Side-chain preferences of an antibody Fv modelled against a bacterial DUF4258 domain-containing protein

The surface that this antibody covers on its target, a bacterial DUF4258 domain-containing protein, consists of largely hydrophobic strands, an adjoining loop bearing aspartate, threonine and proline, and an arginine-containing N-terminal segment that leads into a helix. All structures and binding effects described here are predicted by computation, and none has been measured in the laboratory.

Target sequence: MFQRRISMEDIRRVLETGEVIEEYPDDTPYPSRLILGWNGTKPLHVVIADNNEDKETIIITAYEPNQNEWESGFKRRKLE

Starting Fv: VH: QVQLVQSGAELKKPGASVKLSCKASGYTSSFLVISWVKQATGQGLEWIGEILPKFGYTYYNEKFKGRATLTADKSTSTAYMELRSLRSEDSAVYFCARGFDINSLDIWGTGTTVTVSS VL: DIQMTQSPSSLSASVGDRVTITCKASDHIDFVFAWYQQKPGQAPRLLISGTSTLETGVPSRFSGSGTGKDYTLTISSLQPEDFATYYCQQHFIGFVTFGGGTKVEIK

The predicted pose of the binder on its target:
């Protein structure tokens, strides 16, 4: 079974209505953060960085989290 | 200066496996996307897949599904691509490349030549 | 999946000529288009990202444009160092497609 693509519309929705669940202040060149949102019942994680000088939001990556890595609700990582 | 240093040339027989490495050298910032690209002699570029090293998620071109495995070791800043059940058509140069964001592959390794002789 | 049809597959031109290379996507692209240059024996080099943004160090004779399904790379005045193969690329997370390439030969 092949992975379904995440669309730009999916990402935009997460950025508008999602919840910041992790922050990465040491990321360079800009600090970044992880946002949880939902496409129906499907969880989506989006990583963004903020270029505060230019007031620019940069989309770094996105993925669908799975239960092997994340606890129910997809806000907290499972212990390794 | 940021460089992607790839492992050396490989000579393999059909049916064998190969595992290639791609180490970020001089790179001090996070990078979130490493792609692997195949180029057979005289042919174009073919995307194999990519890995998000920070998060461990992988994506594959359907053509390579079941034969390619992408991994990464964050502690050594090294990404790996393993290709199994090698065939003669897998003879190619294999590049790794970094994406700064979702838009493009801005830094490329020099490639690793894999030769599969029957 | 989106396929990229790049044309022409090869061309010969003189120094000073205007060269145009096209890529047509099989479906509408919501994401960013990029162009790469590859010289023999070398890795590809990113020339243009975001459809039209020149990368640092890329001469201004290179330009990119496009929308929807149709994208172009233009070299306004071909130089001897522009002998190379050029590739278009659609890129998004988990989905990357290259065009078939255009080999540019300098007469």
């Amino acid at each position: 079974m092949f992975q379904r693509r995440i669309s730009m519309e999916d990402i935009r929705r997460v950025l508008e209505t999602g919840e910041v669940i992790e922050e990465y202040p040491d990321d360079t060149p800009y600090p970044s953060r992880l946002i949880l949102g939902w496409n129906g019942t499907k969880p989506l994680h989006v990583v963004i960085a903020d270029n505060n000088e230019d007031k620019e939001t940069i989309i770094i990556t996105a993925y669908e989290p799975n239960q092997n890595e994340w606890e129910s609700g997809f806000k907290r990582r499972k212990l390794e | 200066q940021v460089q992607l240093v790839q492992s050396g040339a490989e000579l393999k027989k059909p049916g064998a496996s190969v595992k290639l490495s791609c180490k970020a050298s001089g790179y001090t910032s996070s990078f979130l996307v490493i792609s692997w690209v195949k180029q057979a002699t005289g042919q174009g570029l073919e995307w194999i897949g990519e890995i998000l090293p920070k998060f461990g998620y992988t994506y594959y071109n359907e053509k390579f599904k079941g034969r390619a495995t992408l991994t990464a070791d964050k502690s050594t800043s090294t990404a790996y691509m393993e290709l199994r059940s090698l065939r003669s058509e897998d003879s190619a140069v294999y590049f790794c490349a970094r994406g700064f964001d979702i838009n493009s592959l801005d830094i490329w390794g020099t490639g690793t030549t894999v030769t599969v002789s029957s | 999946d989106i396929q990229m049809t790049q044309s022409p597959s090869s061309l010969s031109a003189s120094v000073g000529d205007r060269v145009t290379i096209t890529c047509k996507a099989s479906d509408h692209i919501d994401f960013v288009f990029a162009w790469y240059q590859q010289k023999p024996g070398q890795a590809p080099r990113l020339l243009i990202s975001g459809t039209s943004t020149l990368e640092t160090g890329v001469p201004s004779r290179f330009s990119g444009s496009g929308t929807g399904k149709d994208y172009t790379l233009t070299i306004s005045s071909l130089q001897p160092e522009d002998f190379a193969t050029y590739y278009c690329q659609q890129h998004f997370i988990g989905f990357v497609t290259f065009g078939g390439g255009t080999k540019v030969e300098i007469k």

Residues are numbered sequentially along each chain rather than by an antibody scheme, and the binder's are marked heavy or light. Each design is compared with the parent sequence, meaning the best design up to that point. In the starting model, heavy CDR2 lies against target Tyr24, Val47 and Tyr63, heavy CDR3 meets target Ile58, Ile59 and Thr61, and the light chain covers target Ile6, Ser7, Met8 and Ile11.

The first design, heavy p.Ser30Lys, is predicted to be severely damaging. The CDR1 serine hydrogen-bonds to target Asp27. Lysine might seem a natural partner for that acid, but the variant cannot be placed reliably on the target. Its long side chain may fit poorly here, and the starting sequence is retained.

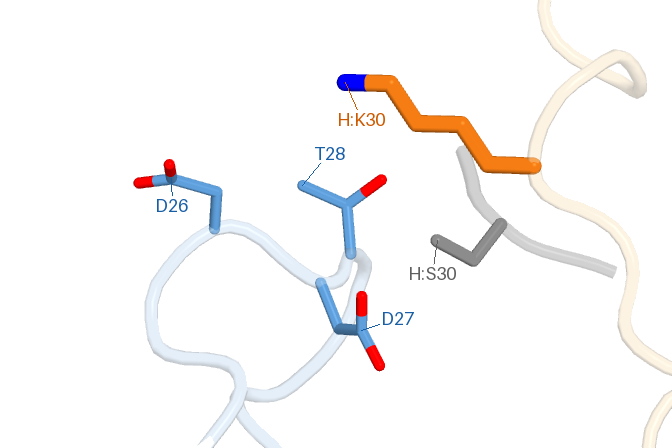
Heavy p.Ser30Lys is laid onto the parent's pose near target Asp27 and Thr28, with the old side chain gray, the new one orange and target residues blue. Dashes in these pictures mark polar contacts in a single prediction; the description keeps to bonds found in a majority of the models.

Heavy p.Ser29Phe + p.Asp101Phe + p.Ile102Leu is predicted to be strongly advantageous. In CDR3, heavy Phe101 takes over the aspartate's contact with target Ile58, plausibly a better match for a nonpolar surface. Heavy Leu102 keeps the isoleucine's contact with target Ile59, gives up target Thr61, and forms main-chain hydrogen bonds with target Ile59 and Ile60. In CDR1, heavy Phe29 finds no stable partner, but neighbouring heavy Thr28 engages target Asp27 and Thr28 as the bond from heavy Ser30 disappears. No single swap can take the credit, and all three enter the parent sequence.

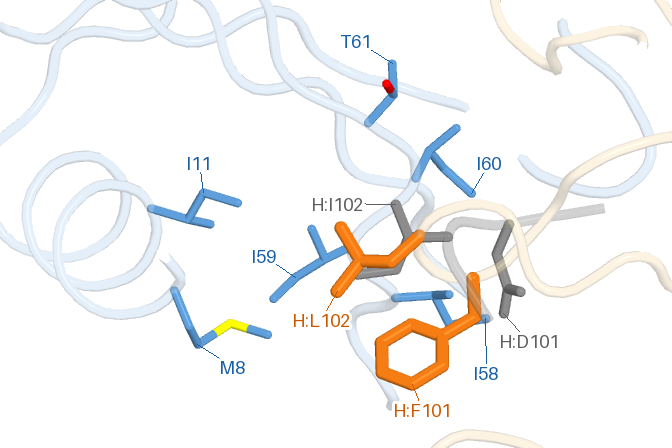
Heavy p.Asp101Phe + p.Ile102Leu is shown beside target Ile58, Ile59, Ile60 and Thr61.

Combining heavy p.Gly26Thr + p.Lys54Trp is predicted to be highly damaging. In the parent, heavy Gly26 only grazes target Thr28, while heavy Lys54 rests against target Tyr24. The variant has no dependable binding geometry, so lost glycine flexibility and the bulk of the indole remain only possible causes. Neither swap is kept.

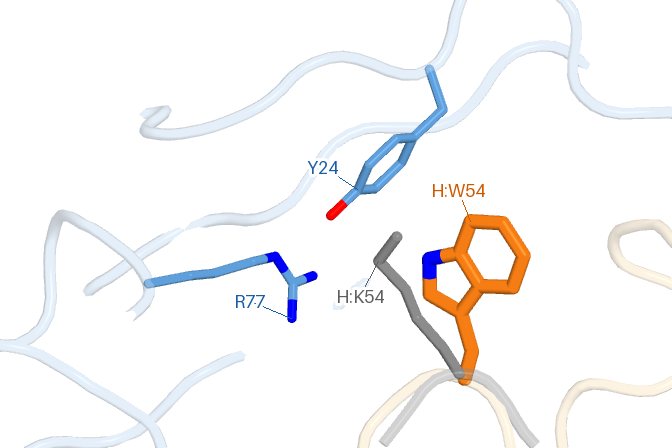
Heavy p.Lys54Trp appears with target Tyr24 and Arg77.

In light CDR3, p.His91Gly + p.Phe92Glu is predicted to be advantageous. Light Phe92 lies across target Ile6, Ser7, Met8 and Ile11, whereas the glutamate forms a salt bridge with target Arg5. Light Asp1 also pairs with that arginine, and light Phe31 settles against target Ser7 and Met8, although light Ile93 loses target Thr61. Charge pairing may thus repay the lost aromatic packing. Light position 91 has no persistent contact in either form but could influence loop shape, and both swaps are carried forward.

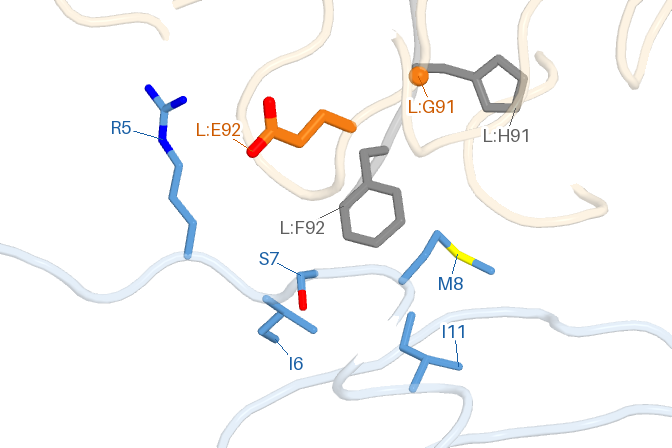
Light p.His91Gly + p.Phe92Glu is drawn with target Arg5, Ile6, Met8 and Ile11.

Heavy p.Asn103Ser with light p.Phe31Tyr + p.Val32Thr is predicted to be severely damaging and is discarded. Light Tyr31 touches target Ser7 and Met8 as the phenylalanine does, and the other two positions lack lasting contacts before and after. Elsewhere, heavy Phe55 gains target Glu69, and heavy Leu102 loses its main-chain bond to target Ile59. These modest shifts do not explain so large an effect.

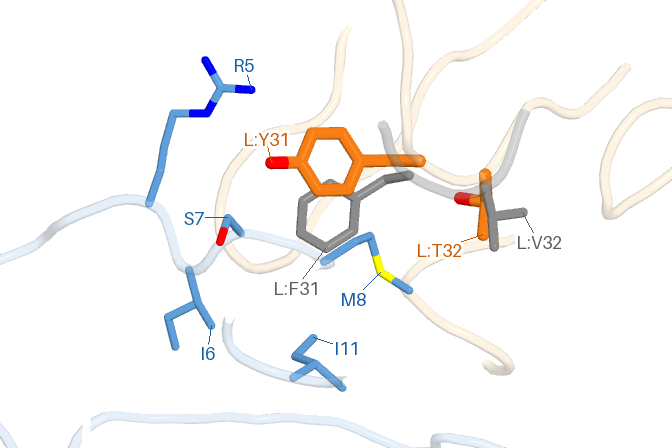
Light p.Phe31Tyr + p.Val32Thr is shown near target Ser7 and Met8.

The single swap heavy p.Tyr57Trp is predicted to be very damaging. The parent's CDR2 tyrosine sits among target Tyr63, Pro65, Asn66 and Glu69 and hydrogen-bonds to the backbone of that asparagine. No trustworthy arrangement emerges with tryptophan, perhaps because it is larger and lacks the phenolic hydroxyl. Tyrosine stays.

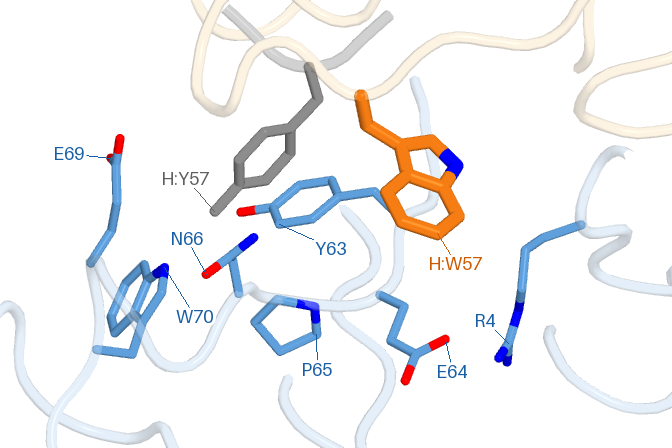
Target Tyr63, Pro65, Asn66 and Glu69 are drawn around heavy p.Tyr57Trp.

In heavy CDR1, p.Tyr27Asp is predicted to be advantageous and joins the parent sequence. The tyrosine merely brushes target Thr28 and Pro29, while the aspartate packs against both. Heavy Phe29 also gains contacts with target Asp27 and Thr28, including a main-chain hydrogen bond to the latter. Heavy Phe31 leaves target Tyr24 and Val47, and a close approach between the positive charges of heavy Lys54 and target Arg77 is relieved. Since the aspartate forms no salt bridge, its benefit probably comes from letting CDR1 sit more closely on the target loop.

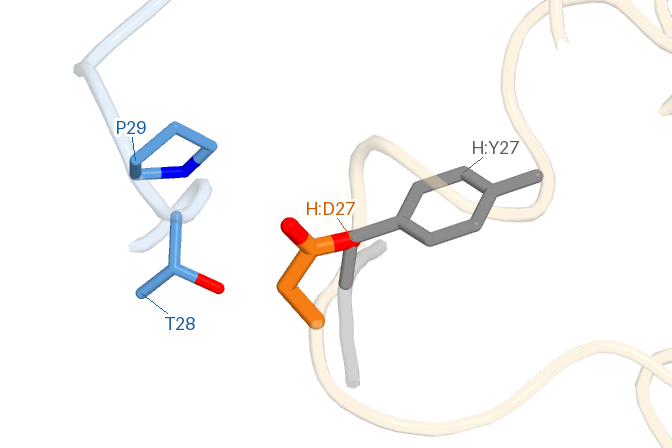
Heavy p.Tyr27Asp appears beside target Thr28 and Pro29.

Heavy p.Phe29Gln + p.Lys54Leu with light p.Glu92Tyr is predicted to be strongly damaging. Heavy Gln29 still holds the target loop but lacks the ring's contacts with target Ser32 and Ala49. Heavy Leu54 gives up both the lysine's packing against target Tyr24 and its salt bridge to target Asp27, while light Tyr92 touches target Arg5 without balancing its charge. The lost ion pairs are a plausible cause, though they are not tested separately, and the parent stands.

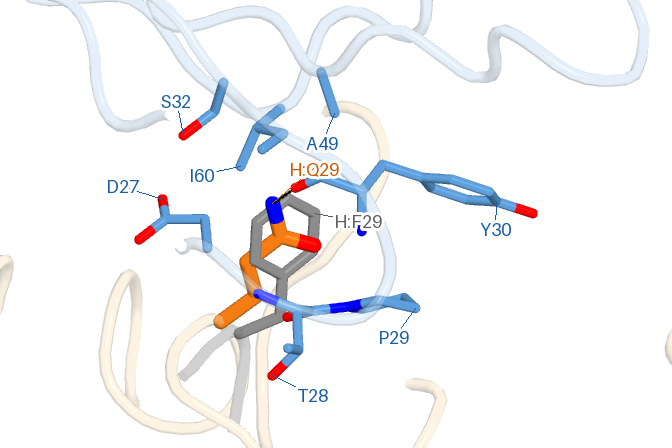
Heavy p.Phe29Gln is shown with target Asp27 to Tyr30, Ser32, Ala49 and Ile60.

The pairing of heavy p.Gly56Leu + light p.Asp30Gly is predicted to be damaging and is not retained. The leucine makes fuller contact with target Glu69, but light Gly30 cannot reproduce the aspartate's packing against target Met8 or its hydrogen bond to that residue's backbone. Heavy Phe100 also loses target Tyr30, and heavy Leu102 its bond to target Ile59. Nonpolar contact with a glutamate may be poor compensation for a polar anchor at the start of the helix.

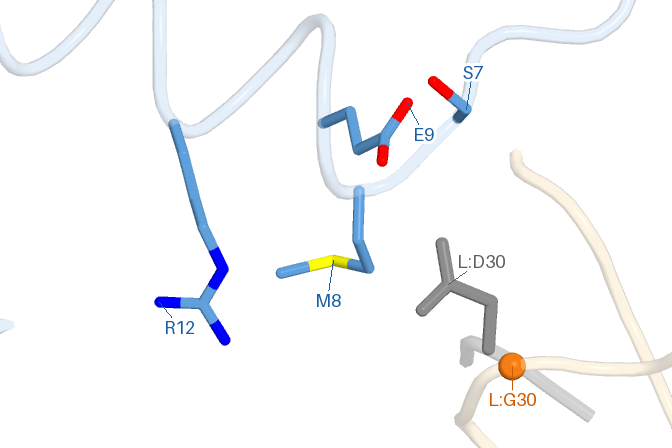
Light p.Asp30Gly is drawn near target Ser7, Met8, Glu9 and Arg12.

Heavy p.Glu50Tyr + p.Tyr59Leu with light p.Ile93Tyr is predicted to be highly damaging. Heavy position 50 remains marginal to the interface. Heavy Tyr59 lies against target Gln3 and Tyr63 and hydrogen-bonds to the backbone of target Ala62, whereas leucine scarcely reaches the glutamine. Light Tyr93 exchanges the isoleucine's partners, target Thr61 and Ala62, for target Ile6, Met8 and Ile11. A weakened hold around target Ala62 may account for the result, and the design is dropped.

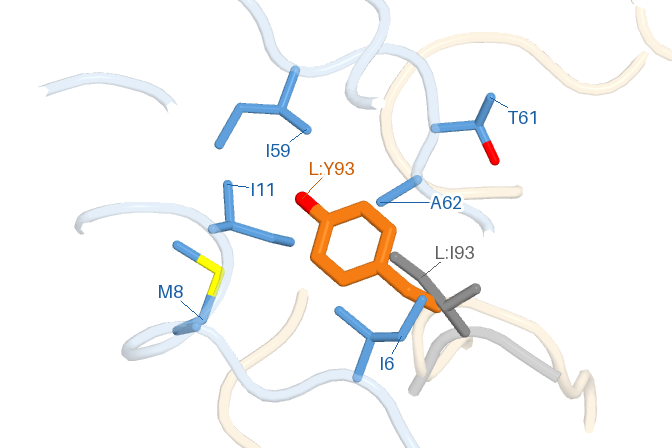
Light p.Ile93Tyr appears among target Ile6, Met8, Ile11, Thr61 and Ala62.

Light p.Gly94Thr + p.Phe95Tyr is predicted to be damaging, leaving the parent unchanged. The threonine, like the glycine, makes only glancing contacts, while the tyrosine loses the phenylalanine's packing against target Arg5. Heavy Tyr59 shifts from target Gln3 to Arg4 and forfeits its bond to target Ala62. New contacts elsewhere, such as light Phe31 with target Ile11, apparently fail to offset these losses.

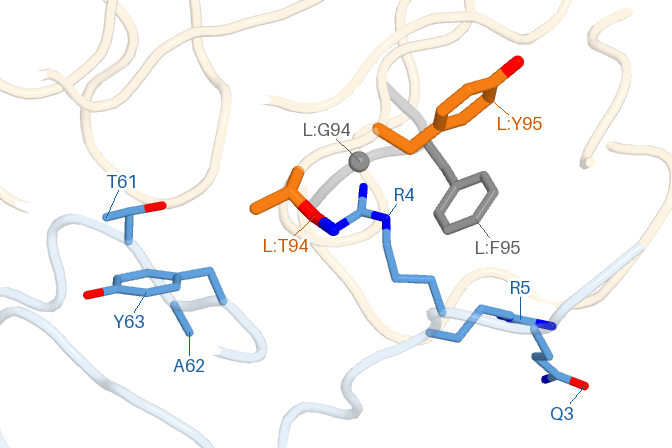
Light p.Gly94Thr + p.Phe95Tyr is shown with target Gln3, Arg4, Arg5 and Ala62.

A design carrying light p.Phe31Pro + p.Gly94Arg is predicted to be severely damaging and is set aside. In the parent, light Phe31 covers target Ser7 and Met8, and light Gly94 skims target Gln3. The variant's placement is too uncertain to assign contacts. Proline could distort light CDR1, and arginine could be unwelcome beside the target's basic N-terminal segment.

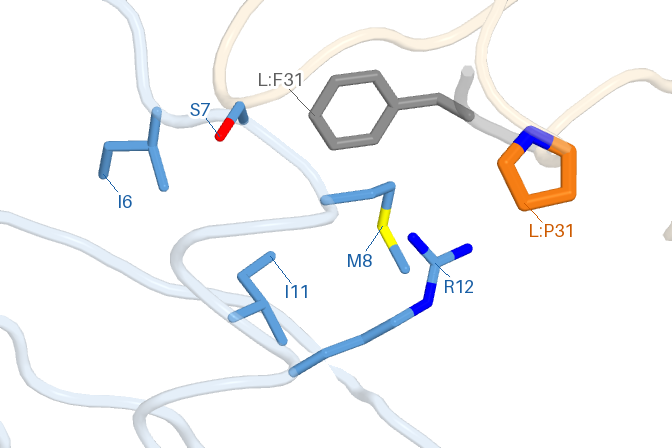
Light p.Phe31Pro is superimposed on the parent's pose near target Ser7, Met8 and Ile11.

Together, heavy p.Leu102Gln + light p.Ile93Trp are predicted to be very damaging. Heavy Leu102 contacts target Met8 and Ile59 and pairs with the backbone of target Ile59 and Ile60, but glutamine keeps none of this. Light Trp93 spreads over target Ile11 and Ile59 to Thr61, while heavy Tyr59 loses its hold on target Ala62 and Tyr63. The polar amide may suit this hydrophobic patch poorly, or the indole may displace it. Neither is adopted.

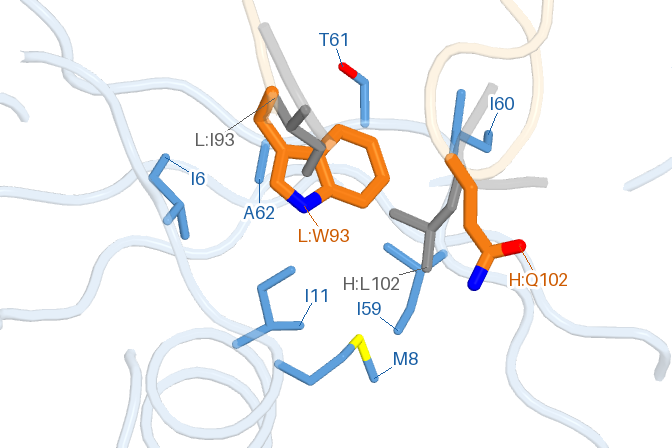
Heavy p.Leu102Gln + light p.Ile93Trp is drawn with target Met8, Ile11 and Ile59 to Ala62.

Heavy p.Phe29Ile + p.Phe101Pro is predicted to be tolerated, with essentially no change, so the parent is kept. Heavy Ile29 preserves the packing along target Asp27 to Tyr30 and the main-chain bond to target Thr28, without reaching target Ser32 or Ala49. Heavy Pro101 still meets target Ile58, although heavy Leu102 loses its bond to target Ile59. Neither aromatic ring, nor that particular bond, therefore seems essential.

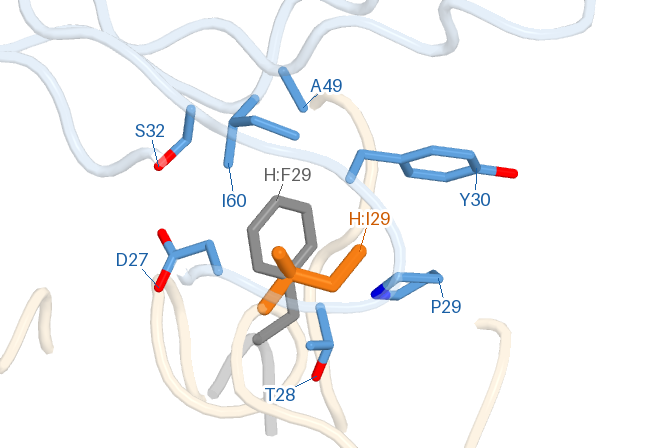
Heavy p.Phe29Ile appears with target Asp27 to Tyr30, Ser32 and Ala49.

Heavy p.Thr28Ser + p.Leu32Phe with light p.Glu92Trp is predicted to be strongly damaging and is not kept. Heavy Ser28 lacks the threonine's hydrogen bonds to target Asp27 and Thr28, heavy Phe29 withdraws from those same residues, and heavy Phe32 loses the leucine's contact with target Ile60. Light Trp92 covers target Ile6, Ser7, Met8 and Ile11 and bonds to the backbone of the first, but sacrifices the salt bridge to target Arg5. Added aromatic contact apparently cannot make up for a loosened heavy CDR1 and a missing ion pair.

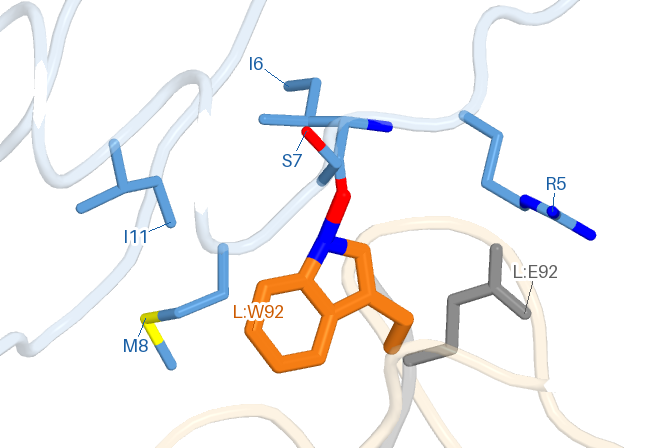
Light p.Glu92Trp is shown beside target Arg5 to Met8 and Ile11.

The reversion heavy p.Leu102Ile is predicted to be tolerated, with a neutral effect that leaves leucine in place. Both isomers pack against target Met8 and Ile59 and form the same main-chain bonds with target Ile59 and Ile60. Those bonds thus do not require leucine, which suggests that the earlier gain owes more to the accompanying swaps at heavy positions 29 and 101.

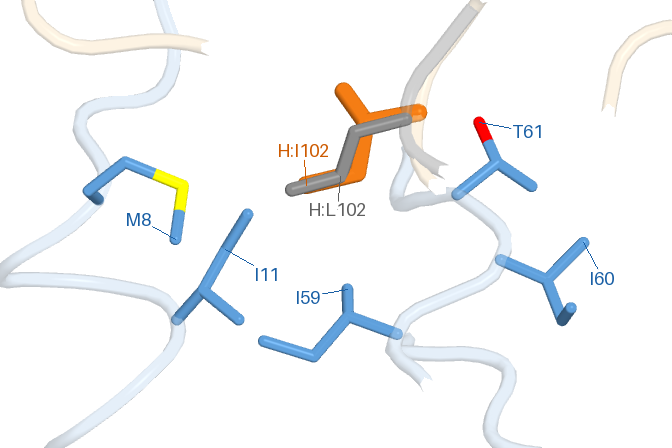
Heavy p.Leu102Ile is drawn with target Met8, Ile59 and Ile60.

The best design overall carries heavy p.Tyr27Asp + p.Ser29Phe + p.Asp101Phe + p.Ile102Leu and light p.His91Gly + p.Phe92Glu. It is predicted to be a large improvement on the start, and its interface is modelled with confidence.

Final Fv: VH: QVQLVQSGAELKKPGASVKLSCKASGDTFSFLVISWVKQATGQGLEWIGEILPKFGYTYYNEKFKGRATLTADKSTSTAYMELRSLRSEDSAVYFCARGFFLNSLDIWGTGTTVTVSS VL: DIQMTQSPSSLSASVGDRVTITCKASDHIDFVFAWYQQKPGQAPRLLISGTSTLETGVPSRFSGSGTGKDYTLTISSLQPEDFATYYCQQGEIGFVTFGGGTKVEIK

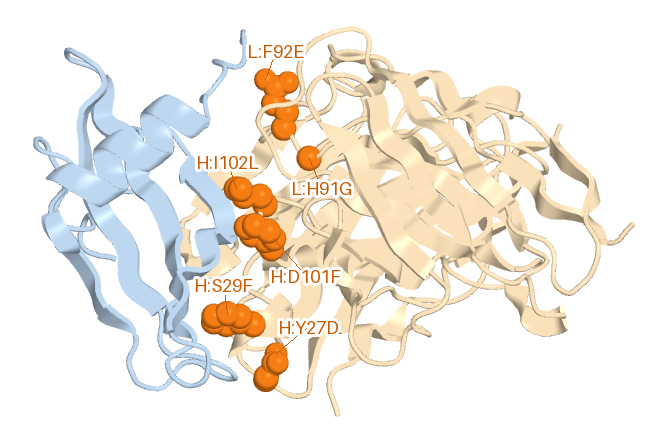
The whole final complex shows the target in pale blue and the binder in pale orange, with side chains that differ from the start as orange spheres.

Against this target, the predictions favor a nonpolar heavy CDR3 along the strand at target Ile58 to Ile60, with phenylalanine or proline at heavy 101 and leucine or isoleucine at heavy 102. On the target loop from Asp27 to Tyr30, they favor a compact aspartate at heavy 27, a hydrogen-bonding threonine at heavy 28 and a hydrophobic residue at heavy 29. The preferred models also keep heavy Lys54 opposite target Asp27, heavy Phe55, Tyr57 and Tyr59 around target Tyr63, light Asp30 and Phe31 at target Met8, light Ile93 at target Ala62, and an acidic light 92 beside target Arg5. Lysine at heavy 30 and tryptophan at heavy 57 are each disfavored on their own. With less certainty, because the evidence comes from combined swaps, the predictions also argue against a polar residue at heavy 102, larger residues at light 93 and 94, and trading salt bridges for nonpolar bulk.